# What a TfoX N-terminal domain asks of an antibody

The target is a bacterial TfoX N-terminal domain-containing protein: MAPKHDGFRDFVLDQLNGLPGLTHRAMFGGYGLYCGRVFFGIIHKGRLYFKTNAATAPRYREREMKRFRPNAKQTLNTYYEVPVDVLEDAGELTIWAQQASNL

The starting antibody has a heavy chain (H:) and a light chain (L:), each numbered sequentially from its first residue: VH: QVQLQESGPGLVAPSQSLSITCTVSGFSLTSYVVNWVRQPPGKGLEWLGMIYRKGHTFYNSALKSRLSISKDNSKSQVFLKMNSLHTDDTARYYCARSKKDYIDYWGQGTTLTVSS VL: DIVLTQSPASLSASVGETVTITCRASGNIDGDLAWYQQKQGKSPQLLVYSASKLADGVPSRFSGSGSGTQYSLKINSLQPEDFGSYYCQHETYSSATFGGGTKLEIK

Computed backbone of the complex, before any changes:
């Protein structure tokens, strides 16, 4: 079944219009985000998550962002929710996406 | 301090359009998301849509074709427009501010009656 | 889209009793749940956010709990001002949904 229009997905893609090589694929009941072949982000149930490592995760945690939980029993430990102030600022969001894609 | 106040026409005929204004004070529309929520008499709360600080909008999918939300940051006003009114659209209409993942302040609401 | 199912729809209780209202989500919402109180003729007011955090000025007799898909609001030692309707809510960046409400009436 083809997915319906997803207003949040379209919003995120528009905000990241300046990120070269951005593609998306259905996964986890939402969408996975790729920069080229690099999986760096997840759109799931109206929220956006980016891949992190030990150096980048603290900026998410200090903002009290949660890790991605596709269901009650799983947690993807390296994916954190993007803060709303970053999400709404296309320039800042693109910077955070570039960092996530280069880990 | 933080206040939201709705004003609207009160009574509108079916098939006409609704315009409600939410005037805010104590905060800037460039810093917060504002929601529209309605409550039919004796019934529960129904979310209608939201407008982000930079003007992006999202709507209840069941009502999206009839709704438009906009704002004027300089006047501290948020606007709800609804077309093709039915008697089922009779409700109290609220504007409400979001903080992260929840609404922290509600307006007092304004009643719309759709009747011939 | 997430659907929130509240129970019971109505509840009668006496001053001094302890009551519990539940909210079940159709999918995992990971604690992103708020509770609102609405007294008759008034607008809703925030009670609890993030499942268990009390809003400023809310008496400690209110408490929220839950995880995953199941959440509760507990009101210890009911006071006369606690009667009214209660709603749970889940909000994302692009949507919000409310439970159907629970009317709490004096017995």
């Amino acid at each position: 079944m083809a997915p319906k229009h997803d207003g949040f997905r379209d919003f995120v893609l528009d905000q990241l219009n300046g990120l070269p090589g951005l593609t998306h694929r259905a996964m986890f009941g939402g969408y996975g985000l790729y920069c080229g072949r690099v999986f760096f982000g997840i759109i799931h149930k109206g929220r956006l998550y980016f891949k992190t490592n030990a150096a980048t995760a603290p900026r998410y945690r200090e903002r009290e962002m949660k890790r991605f939980r596709p269901n009650a029993k799983q947690t993807l430990n390296t994916y954190y929710e993007v803060p709303v102030d970053v999400l709404e600022d296309a320039g800042e969001l693109t910077i955070w996406a570039q960092q996530a894609s280069n880990l | 301090q933080v206040q939201l106040q709705e004003s609207g026409p009160g009574l509108v005929a079916p098939s006409q359009s609704l315009s409600i204004t939410c005037t805010v004070s104590g905060f800037s529309l460039t810093s917060y998301v504002v929601n529209w929520v309605r409550q039919p008499p004796g019934k529960g709360l129904e979310w209608l849509g939201m407008i982000y600080r930079k003007g992006h909008t999202f709507y209840n999918s069941a009502l999206k074709s009839r709704l438009s939300i906009s704002k004027d940051n300089s006047k501290s006003q948020v606007f709800l427009k609804m077309n093709s009114l039915h008697t089922d659209d009779t409700a109290r209409y609220y504007c409400a501010r979001s903080k992260k993942d929840y609404i922290d302040y509600w307006g007092q609401g304004t009643t719309l009656t759709v009747s011939s | 889209d997430i659907v929130l199912t509240q129970s019971p729809a109505s509840l009668s209780a006496s001053v001094g009793e302890t009551v519990t209202i539940t909210c079940r989500a159709s999918g995992n919402i990971d604690g992103d749940l708020a509770w609102y109180q609405q007294k008759q003729g008034k607008s809703p007011q925030l009670l609890v956010y993030s499942a268990s955090k009390l809003a400023d000025g809310v008496p400690s007799r209110f408490s929220g709990s839950g995880s995953g898909t199941q959440y509760s609001l507990k009101i210890n030692s009911l006071q006369p001002e606690d009667f009214g309707s209660y709603y749970c809510q889940h909000e994302t960046y692009s949507s919000a949904t409310f439970g159907g409400g629970t009317k709490l009436e004096i017995k």

Structures and outcomes alike are computed, not measured: each change in binding reflects how a structure prediction model scores that variant's interface.

## Light-chain loops CDR-L1 and CDR-L3

Q: The parent sequence is, for now, the starting antibody. What happens when L:p.Asn28Thr in CDR-L1 is paired with L:p.Tyr93His in CDR-L3?

A: The candidate is predicted to weaken binding, so the parent sequence stays. In the parent, L:Asn28 packs against the target's Asn71. L:Tyr93 does far more: it lies against the target's Phe8, Arg47, Val84 and Leu87, hydrogen-bonds to Glu81 and to the backbone of Val82, and shares a backbone-to-backbone hydrogen bond with Gly46. The candidate's own pose is too uncertain to read new contacts. Histidine is smaller and more polar than tyrosine, which may suit this largely greasy patch less well.

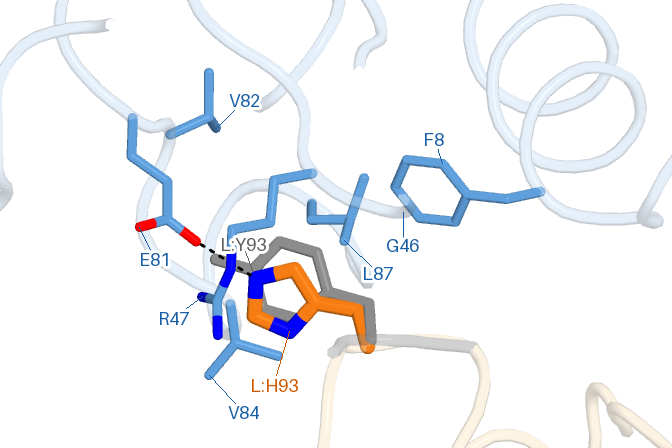
L:p.Tyr93His, with the old side chain in gray, the new one in orange and the target's residues, including Phe8, Arg47, Glu81 and Leu87, in blue. Each close-up shows one of several predicted models, with close polar atoms joined by dashes; some don't hold up in repeat predictions, and the text doesn't count them.

Q: What if the same two positions take L:p.Asn28Lys and L:p.Tyr93Val instead?

A: This candidate also ranks worse, and the parent sequence is kept. The contacts at stake are the same: L:Asn28 on the target's Asn71, and the broad footprint of L:Tyr93. No replacement contacts can be trusted in the model. Valine is greasy but small, so it probably covers less of the target's Phe8 and Leu87 than an aromatic ring does. The two substitutions arrive together, so their effects cannot be separated.

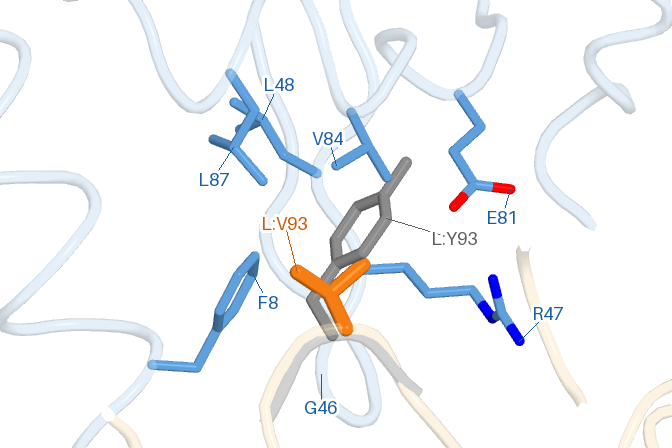
L:p.Tyr93Val beside the target's Phe8, Arg47, Glu81, Val84 and Leu87.

## Heavy-chain loop CDR-H2

Q: Turning to the heavy chain, how does the complex respond to H:p.Tyr52Asn together with H:p.Phe58Lys, both in CDR-H2?

A: It is predicted to be strongly destabilized, and neither substitution is carried forward. In the parent sequence, H:Tyr52 packs on the target's Glu88, while H:Phe58 sits against Gly7, Phe8 and Phe11. The model settles on no reliable arrangement for the candidate. A likely problem is that lysine brings a positive charge to a spot where phenylalanine had been resting on two of the target's aromatic rings.

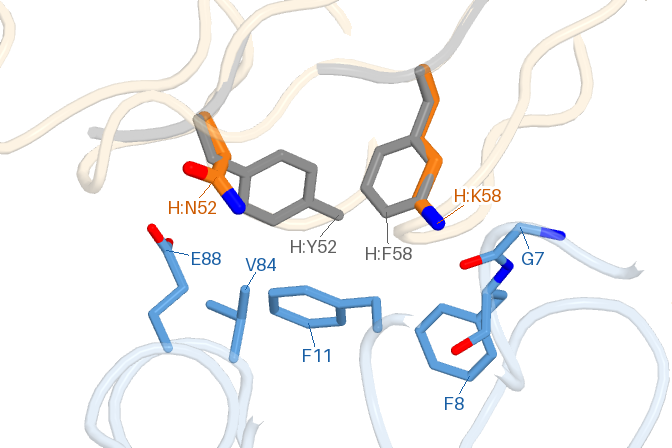
H:p.Phe58Lys and H:p.Tyr52Asn, laid onto the parent's pose, near the target's Phe8, Phe11 and Glu88.

## Both chains at once

Q: What follows from four substitutions spread over three loops: H:p.Lys54Gln in CDR-H2, L:p.Asn28Gln and L:p.Gly31Ser in CDR-L1, and L:p.Tyr93Glu in CDR-L3?

A: Predicted affinity decreases sharply, and the parent sequence remains. H:Lys54 makes only light contact with the target's Glu88 and Asp89, and L:Gly31 only grazes Lys66. L:Asn28 and L:Tyr93 hold the larger contacts already described. The candidate's binding mode is left unresolved. Glutamate at L:93 may be the costliest change, since it puts a charge where a ring had met the target's Phe8, Val84 and Leu87, but the set does not isolate it.

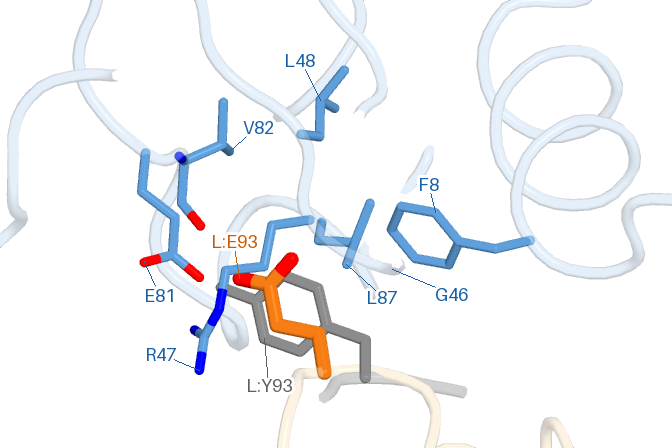
L:p.Tyr93Glu near the target's Phe8, Arg47, Glu81 and Leu87.

Q: Suppose L:p.Tyr93His returns, now with H:p.Tyr52Thr in CDR-H2 and H:p.Lys100Arg and H:p.Asp101Thr in CDR-H3. Where does that candidate land?

A: Below the parent sequence, which it fails to replace: it is expected to reduce affinity. Before the change, H:Tyr52 packs on the target's Glu88, H:Asp101 forms a salt bridge with Arg47, and H:Lys100 lies loosely near Arg63 and Glu64. The contacts afterwards are not dependable. Histidine at L:93 again gives up size and greasiness, a plausible part of the loss, though any of the four could contribute.

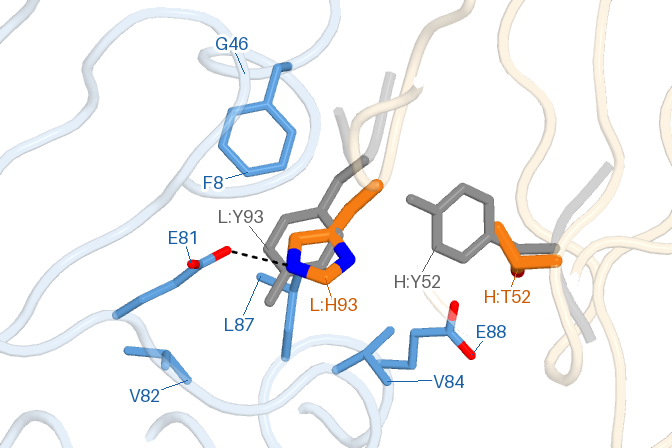
L:p.Tyr93His and H:p.Tyr52Thr beside the target's Phe8, Glu81, Leu87 and Glu88.

## The acidic residues of CDR-L1

Q: CDR-L1 carries two aspartates. What do L:p.Asp30Ser and L:p.Asp32Lys do, alongside L:p.Gly27Ala?

A: The candidate ranks far worse, so all three are dropped. In the parent sequence, L:Asp30 forms a salt bridge with the target's Arg69, packs on it, and hydrogen-bonds to Lys66 through its own backbone. L:Asp32 pairs with both Arg47 and Lys66, and L:Gly27 has slight contact with Lys45. The model offers no trustworthy new contacts. Lysine at L:32 would set positive charge against positive charge, a reasonable explanation for much of the damage.

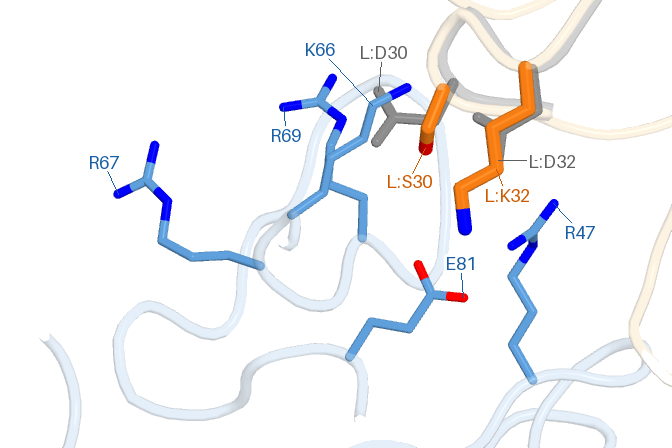
L:p.Asp30Ser and L:p.Asp32Lys, laid onto the parent's pose, with the target's Arg47, Lys66 and Arg69.

## CDR-H2 and CDR-L3 around the target's Glu88

Q: What changes with H:p.Tyr52Arg and H:p.Arg53Lys, side by side in CDR-H2, and L:p.Tyr93Phe in CDR-L3?

A: This candidate is predicted to strengthen binding by a large margin and becomes the new parent sequence, with all three substitutions. H:Arg52 still packs on the target's Glu88 and adds a salt bridge to it, while H:Lys53 keeps only a faint touch where H:Arg53 had a salt bridge. L:Phe93 loses the tyrosine's hydrogen bonds but now packs on Phe8, Phe11, Val84, Leu87 and Glu88. The antibody also shifts, giving up the salt bridge from H:Asp101 to Arg47, the packing of H:Phe58 on Phe8 and the backbone hydrogen bond from L:Asp30 to Lys66. The wider greasy contact of L:Phe93 may help outweigh those losses, but no single substitution can claim the gain.

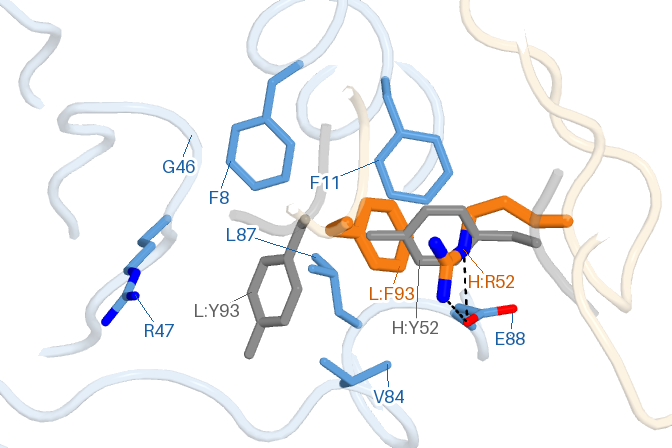
L:p.Tyr93Phe and H:p.Tyr52Arg near the target's Phe8, Phe11, Leu87 and Glu88.

Q: From this new parent, what if H:p.Arg52Tyr restores the original residue while L:p.Asp32Gly and L:p.Ser94Lys alter the light chain?

A: The complex is predicted to be much less stable, and the parent sequence is unchanged. H:Arg52 had its salt bridge with the target's Glu88, L:Asp32 had one with Arg47, and L:Ser94 packed on Phe8. What takes their place is unclear in the model. Tyrosine and glycine carry no charge, so neither could restore the salt bridge lost at its position, which may explain part of the drop.

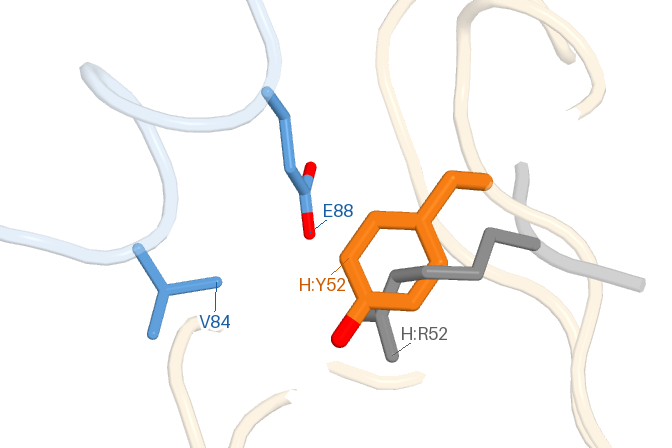
H:p.Arg52Tyr beside the target's Val84 and Glu88.

Q: Does a gentler swap, H:p.Arg52Lys, fare differently when it comes with H:p.Lys54Glu, H:p.His56Tyr and L:p.Phe93Met?

A: No: predicted affinity falls by a wide margin, and none of the four is kept. In the parent, H:Arg52 pairs with the target's Glu88, H:Lys54 skims Glu88 and Asp89, H:His56 packs on Phe11, and L:Phe93 covers its greasy patch. The new interface cannot be read with confidence. Lysine at H:52 keeps the positive charge, so a more obvious suspect is glutamate at H:54, which faces two acidic residues of the target.

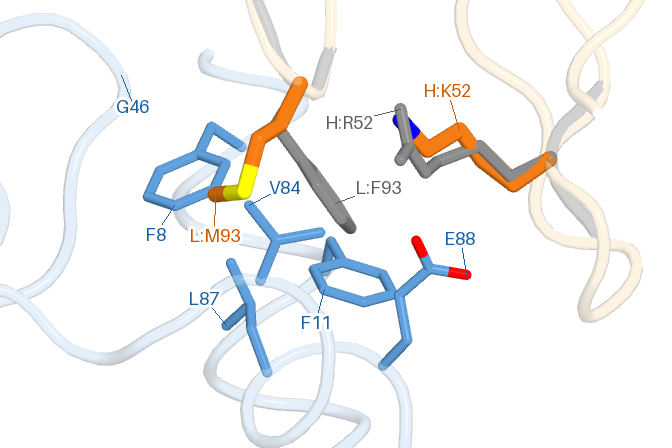
L:p.Phe93Met and H:p.Arg52Lys, laid onto the parent's pose, near the target's Phe8, Phe11, Leu87 and Glu88.

Q: And if only two positions move, H:p.Arg52Asn in CDR-H2 and L:p.Ser94Phe in CDR-L3?

A: The candidate still ranks far worse, leaving the parent sequence in place. H:Arg52 had packed on and paired with the target's Glu88, and L:Ser94 had packed on Phe8. Neither replacement has a settled position in the model. Asparagine is neutral and cannot form the salt bridge with Glu88, a likely cost, though the much bulkier phenylalanine at L:94 could matter as well.

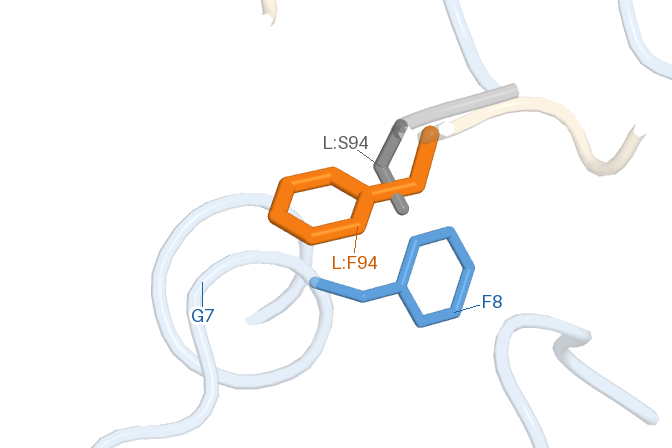
L:p.Ser94Phe near the target's Gly7 and Phe8.

Q: What about H:p.Arg52Lys with three light-chain substitutions, L:p.Asp32Tyr, L:p.Phe93Thr and L:p.Ser94Glu?

A: Binding is predicted to weaken greatly, and the parent sequence holds. The candidate puts at risk the H:Arg52 salt bridge with the target's Glu88, the L:Asp32 salt bridge with Arg47, and the packing of L:Phe93 and L:Ser94, which meet at Phe8. The model does not define what replaces them. Threonine at L:93 is small and partly polar, so it probably fills the greasy patch poorly.

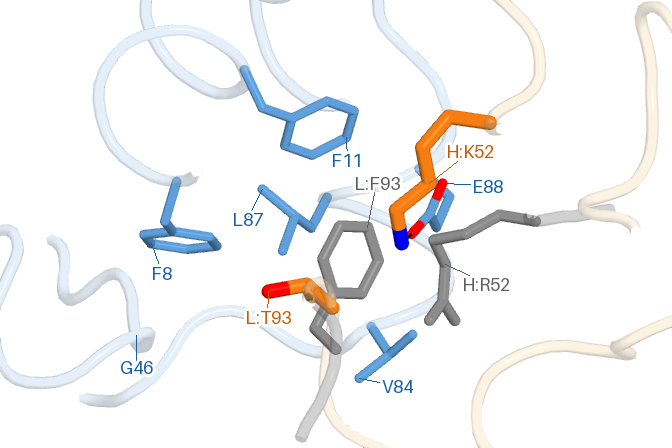
L:p.Phe93Thr and H:p.Arg52Lys beside the target's Phe8, Phe11, Leu87 and Glu88.

## The edges of the light-chain contact

Q: How does the design take a large ring at L:p.Asn28Trp, combined with L:p.Asp32Thr and L:p.Thr92Val?

A: Predicted affinity is essentially unchanged, so the parent sequence is retained. This time the contacts are clear. L:Asn28 had no steady partner, whereas L:Trp28 packs on the target's Arg69 and Ala72. L:Thr32 replaces the aspartate's salt bridge to Arg47 with a hydrogen bond, and L:Val92 gains packing on Arg47. The new packing may offset the lost charge pair, leaving little net change.

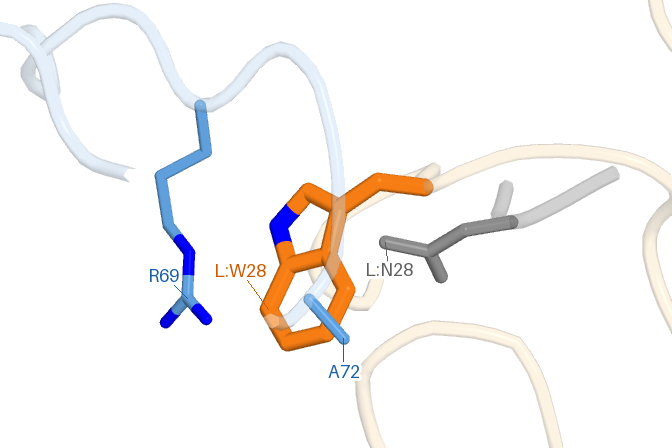
L:p.Asn28Trp with the target's Arg69 and Ala72.

Q: What do H:p.Ser31Lys and H:p.Val33Thr in CDR-H1 bring, together with H:p.Arg52Tyr and L:p.Ser94Leu?

A: A steep predicted loss of affinity, and the parent sequence stands. Neither H:Ser31 nor H:Val33 had a steady contact with the target, whereas H:Arg52 held Glu88 and L:Ser94 packed on Phe8. The candidate's placement on the target is doubtful. Losing the positive charge at H:52 is a plausible contributor, but the other three substitutions cannot be excluded.

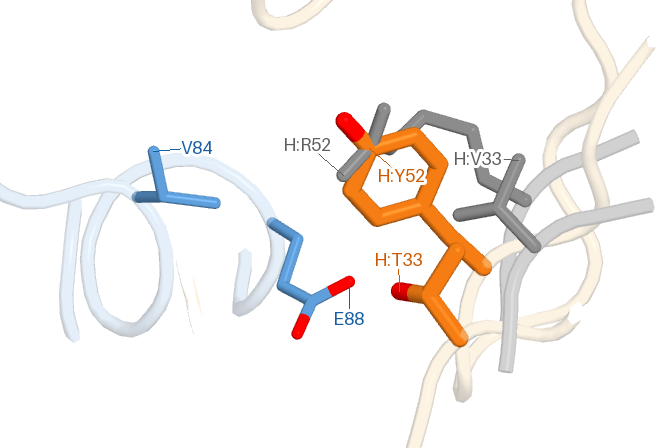
H:p.Arg52Tyr and H:p.Val33Thr, with the target's Val84 and Glu88.

Q: Now L:p.Asn28Trp appears again, with only L:p.Ser94Ala beside it. Does that shift the balance?

A: The candidate ranks level with the parent sequence, which is not replaced. L:Trp28 again packs on the target's Arg69 and Ala72, L:Ala94 keeps the serine's packing on Phe8, and L:Asp30 gains packing on Lys66. Alanine is about as small as serine, which may be why that contact survives. The contacts do not show why the added packing brings no predicted gain.

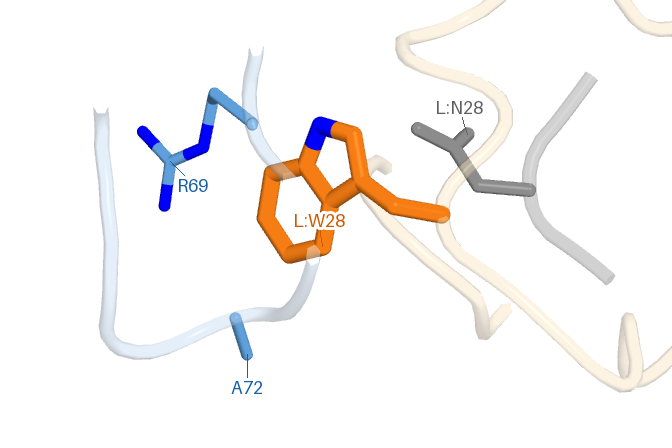
L:p.Asn28Trp beside the target's Arg69 and Ala72.

## CDR-H2 revisited

Q: Would two tyrosines in CDR-H2, H:p.Lys53Tyr and H:p.His56Tyr, do more for the complex?

A: They are predicted to destabilize it, and the parent sequence is kept. Yet the contacts look richer: H:Tyr53 packs on the target's Glu88, where H:Lys53 barely reached, and H:Tyr56 keeps the histidine's packing on Phe11 while adding a hydrogen bond to Gln15. The contacts therefore do not explain the result, a reminder that more contacts need not mean a better predicted interface.

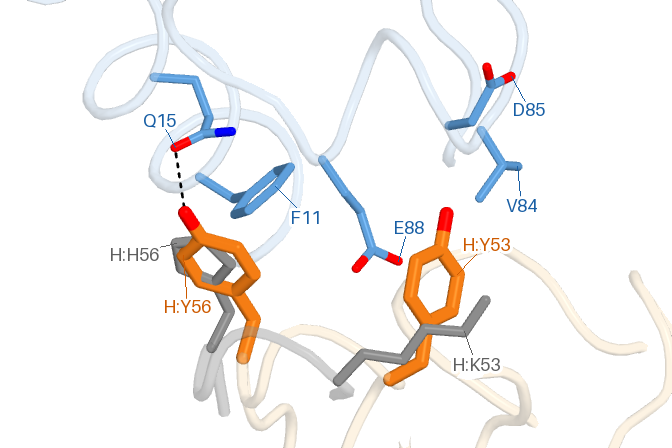
H:p.His56Tyr and H:p.Lys53Tyr near the target's Phe11, Gln15 and Glu88.

Q: What if H:p.Lys53Arg and H:p.Thr57Lys in CDR-H2 join the light-chain pair L:p.Asn28Trp and L:p.Ser94Ala?

A: The complex is predicted to be more stable, and all four substitutions enter the parent sequence. H:Arg53 forms a salt bridge with the target's Glu88, though H:Arg52 no longer packs on that residue. H:Lys57 has no steady contact. L:Trp28 packs on Arg69 and Ala72, L:Ala94 stays on Phe8, and L:Ile2 gains packing on Lys45. The light-chain pair alone had ranked level, so the gain depends on adding the two heavy-chain changes; the new salt bridge makes H:Arg53 the likelier source.

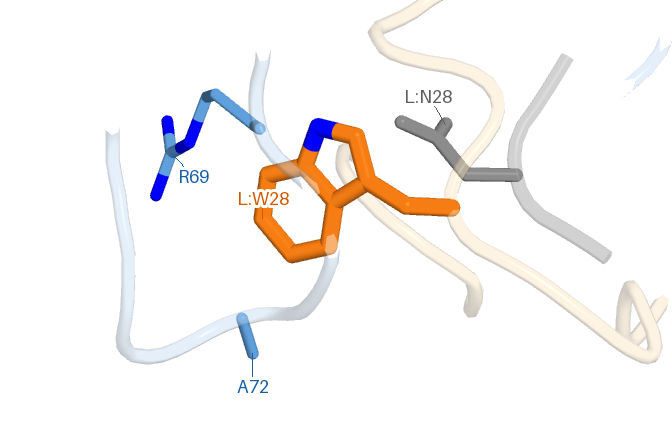
L:p.Asn28Trp with the target's Arg69 and Ala72.

## CDR-H3 and the tip of CDR-L3

Q: What comes of H:p.Ser98Thr in CDR-H3 with L:p.Thr92Val in CDR-L3?

A: The candidate is expected to enhance affinity, and both substitutions are carried forward. H:98 has no steady contact with the target before or after. L:Thr92 only brushed Lys45 and Gly46, while L:Val92 packs on Gly46. Valine's greasier side chain may favor that packing, but the two effects are not separated.

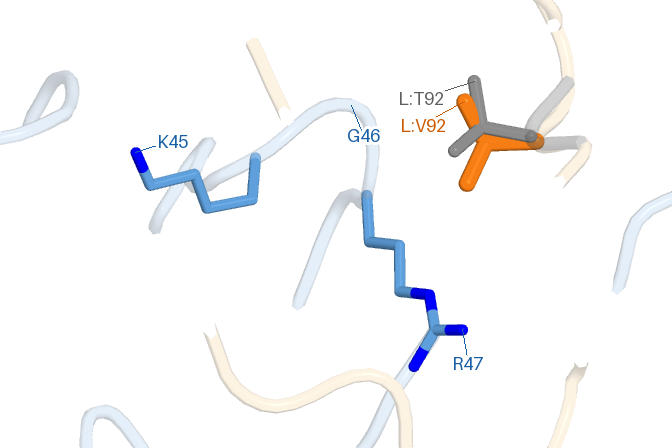
L:p.Thr92Val beside the target's Lys45, Gly46 and Arg47.

## The assembled interface

This last parent sequence is the best design overall, predicted to bind far more strongly than the starting antibody: VH: QVQLQESGPGLVAPSQSLSITCTVSGFSLTSYVVNWVRQPPGKGLEWLGMIRRKGHKFYNSALKSRLSISKDNSKSQVFLKMNSLHTDDTARYYCARTKKDYIDYWGQGTTLTVSS VL: DIVLTQSPASLSASVGETVTITCRASGWIDGDLAWYQQKQGKSPQLLVYSASKLADGVPSRFSGSGSGTQYSLKINSLQPEDFGSYYCQHEVFASATFGGGTKLEIK

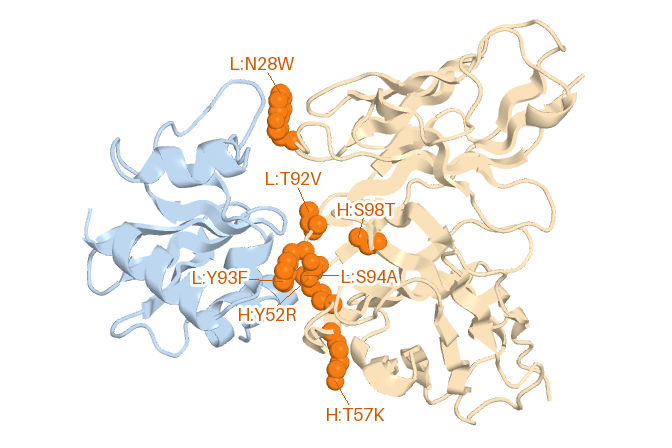
The whole final complex, with the target in pale blue, the antibody in pale orange and the side chains that differ from the start as orange spheres.

## What this target wants from a binder

The predictions favor a greasy center with charged contacts around it. At the center, L:93 favors phenylalanine, which reaches the target's Phe8, Phe11, Val84 and Leu87. Histidine, valine, glutamate, methionine and threonine all appear there in candidates that rank lower, though always with other substitutions. H:Phe58 and H:His56 add packing on Phe11, and lysine at H:58 belongs to a candidate that falls far.

Beside this center, the target's Glu88 favors positive charge from CDR-H2. The best design has arginine at both H:52 and H:53, each forming a salt bridge. Lysine at H:52 appears only in much weaker candidates, so charge alone may not be enough, but it is never tested by itself. H:Lys54 also packs on Glu88, and acid is best avoided there.

On the light chain, L:Asp32 pairs with the target's Arg47. Threonine can hydrogen-bond there in a candidate that ranks level, while lysine, glycine and tyrosine occur only in much weaker combinations. Tryptophan at L:28 packs on Arg69 and Ala72, yet shows no clear benefit without the CDR-H2 changes. L:94 favors a small side chain, serine or alanine, against Phe8; larger ones appear only in candidates that rank far lower. Valine at L:92 suits Gly46 in the best design.

What to avoid, then, is charge in the greasy center, acid facing Glu88 and Asp89, and positive charge facing Arg47 and Lys66. Because most substitutions were tried in groups, these remain predicted preferences, and whether any of these antibodies binds is unknown.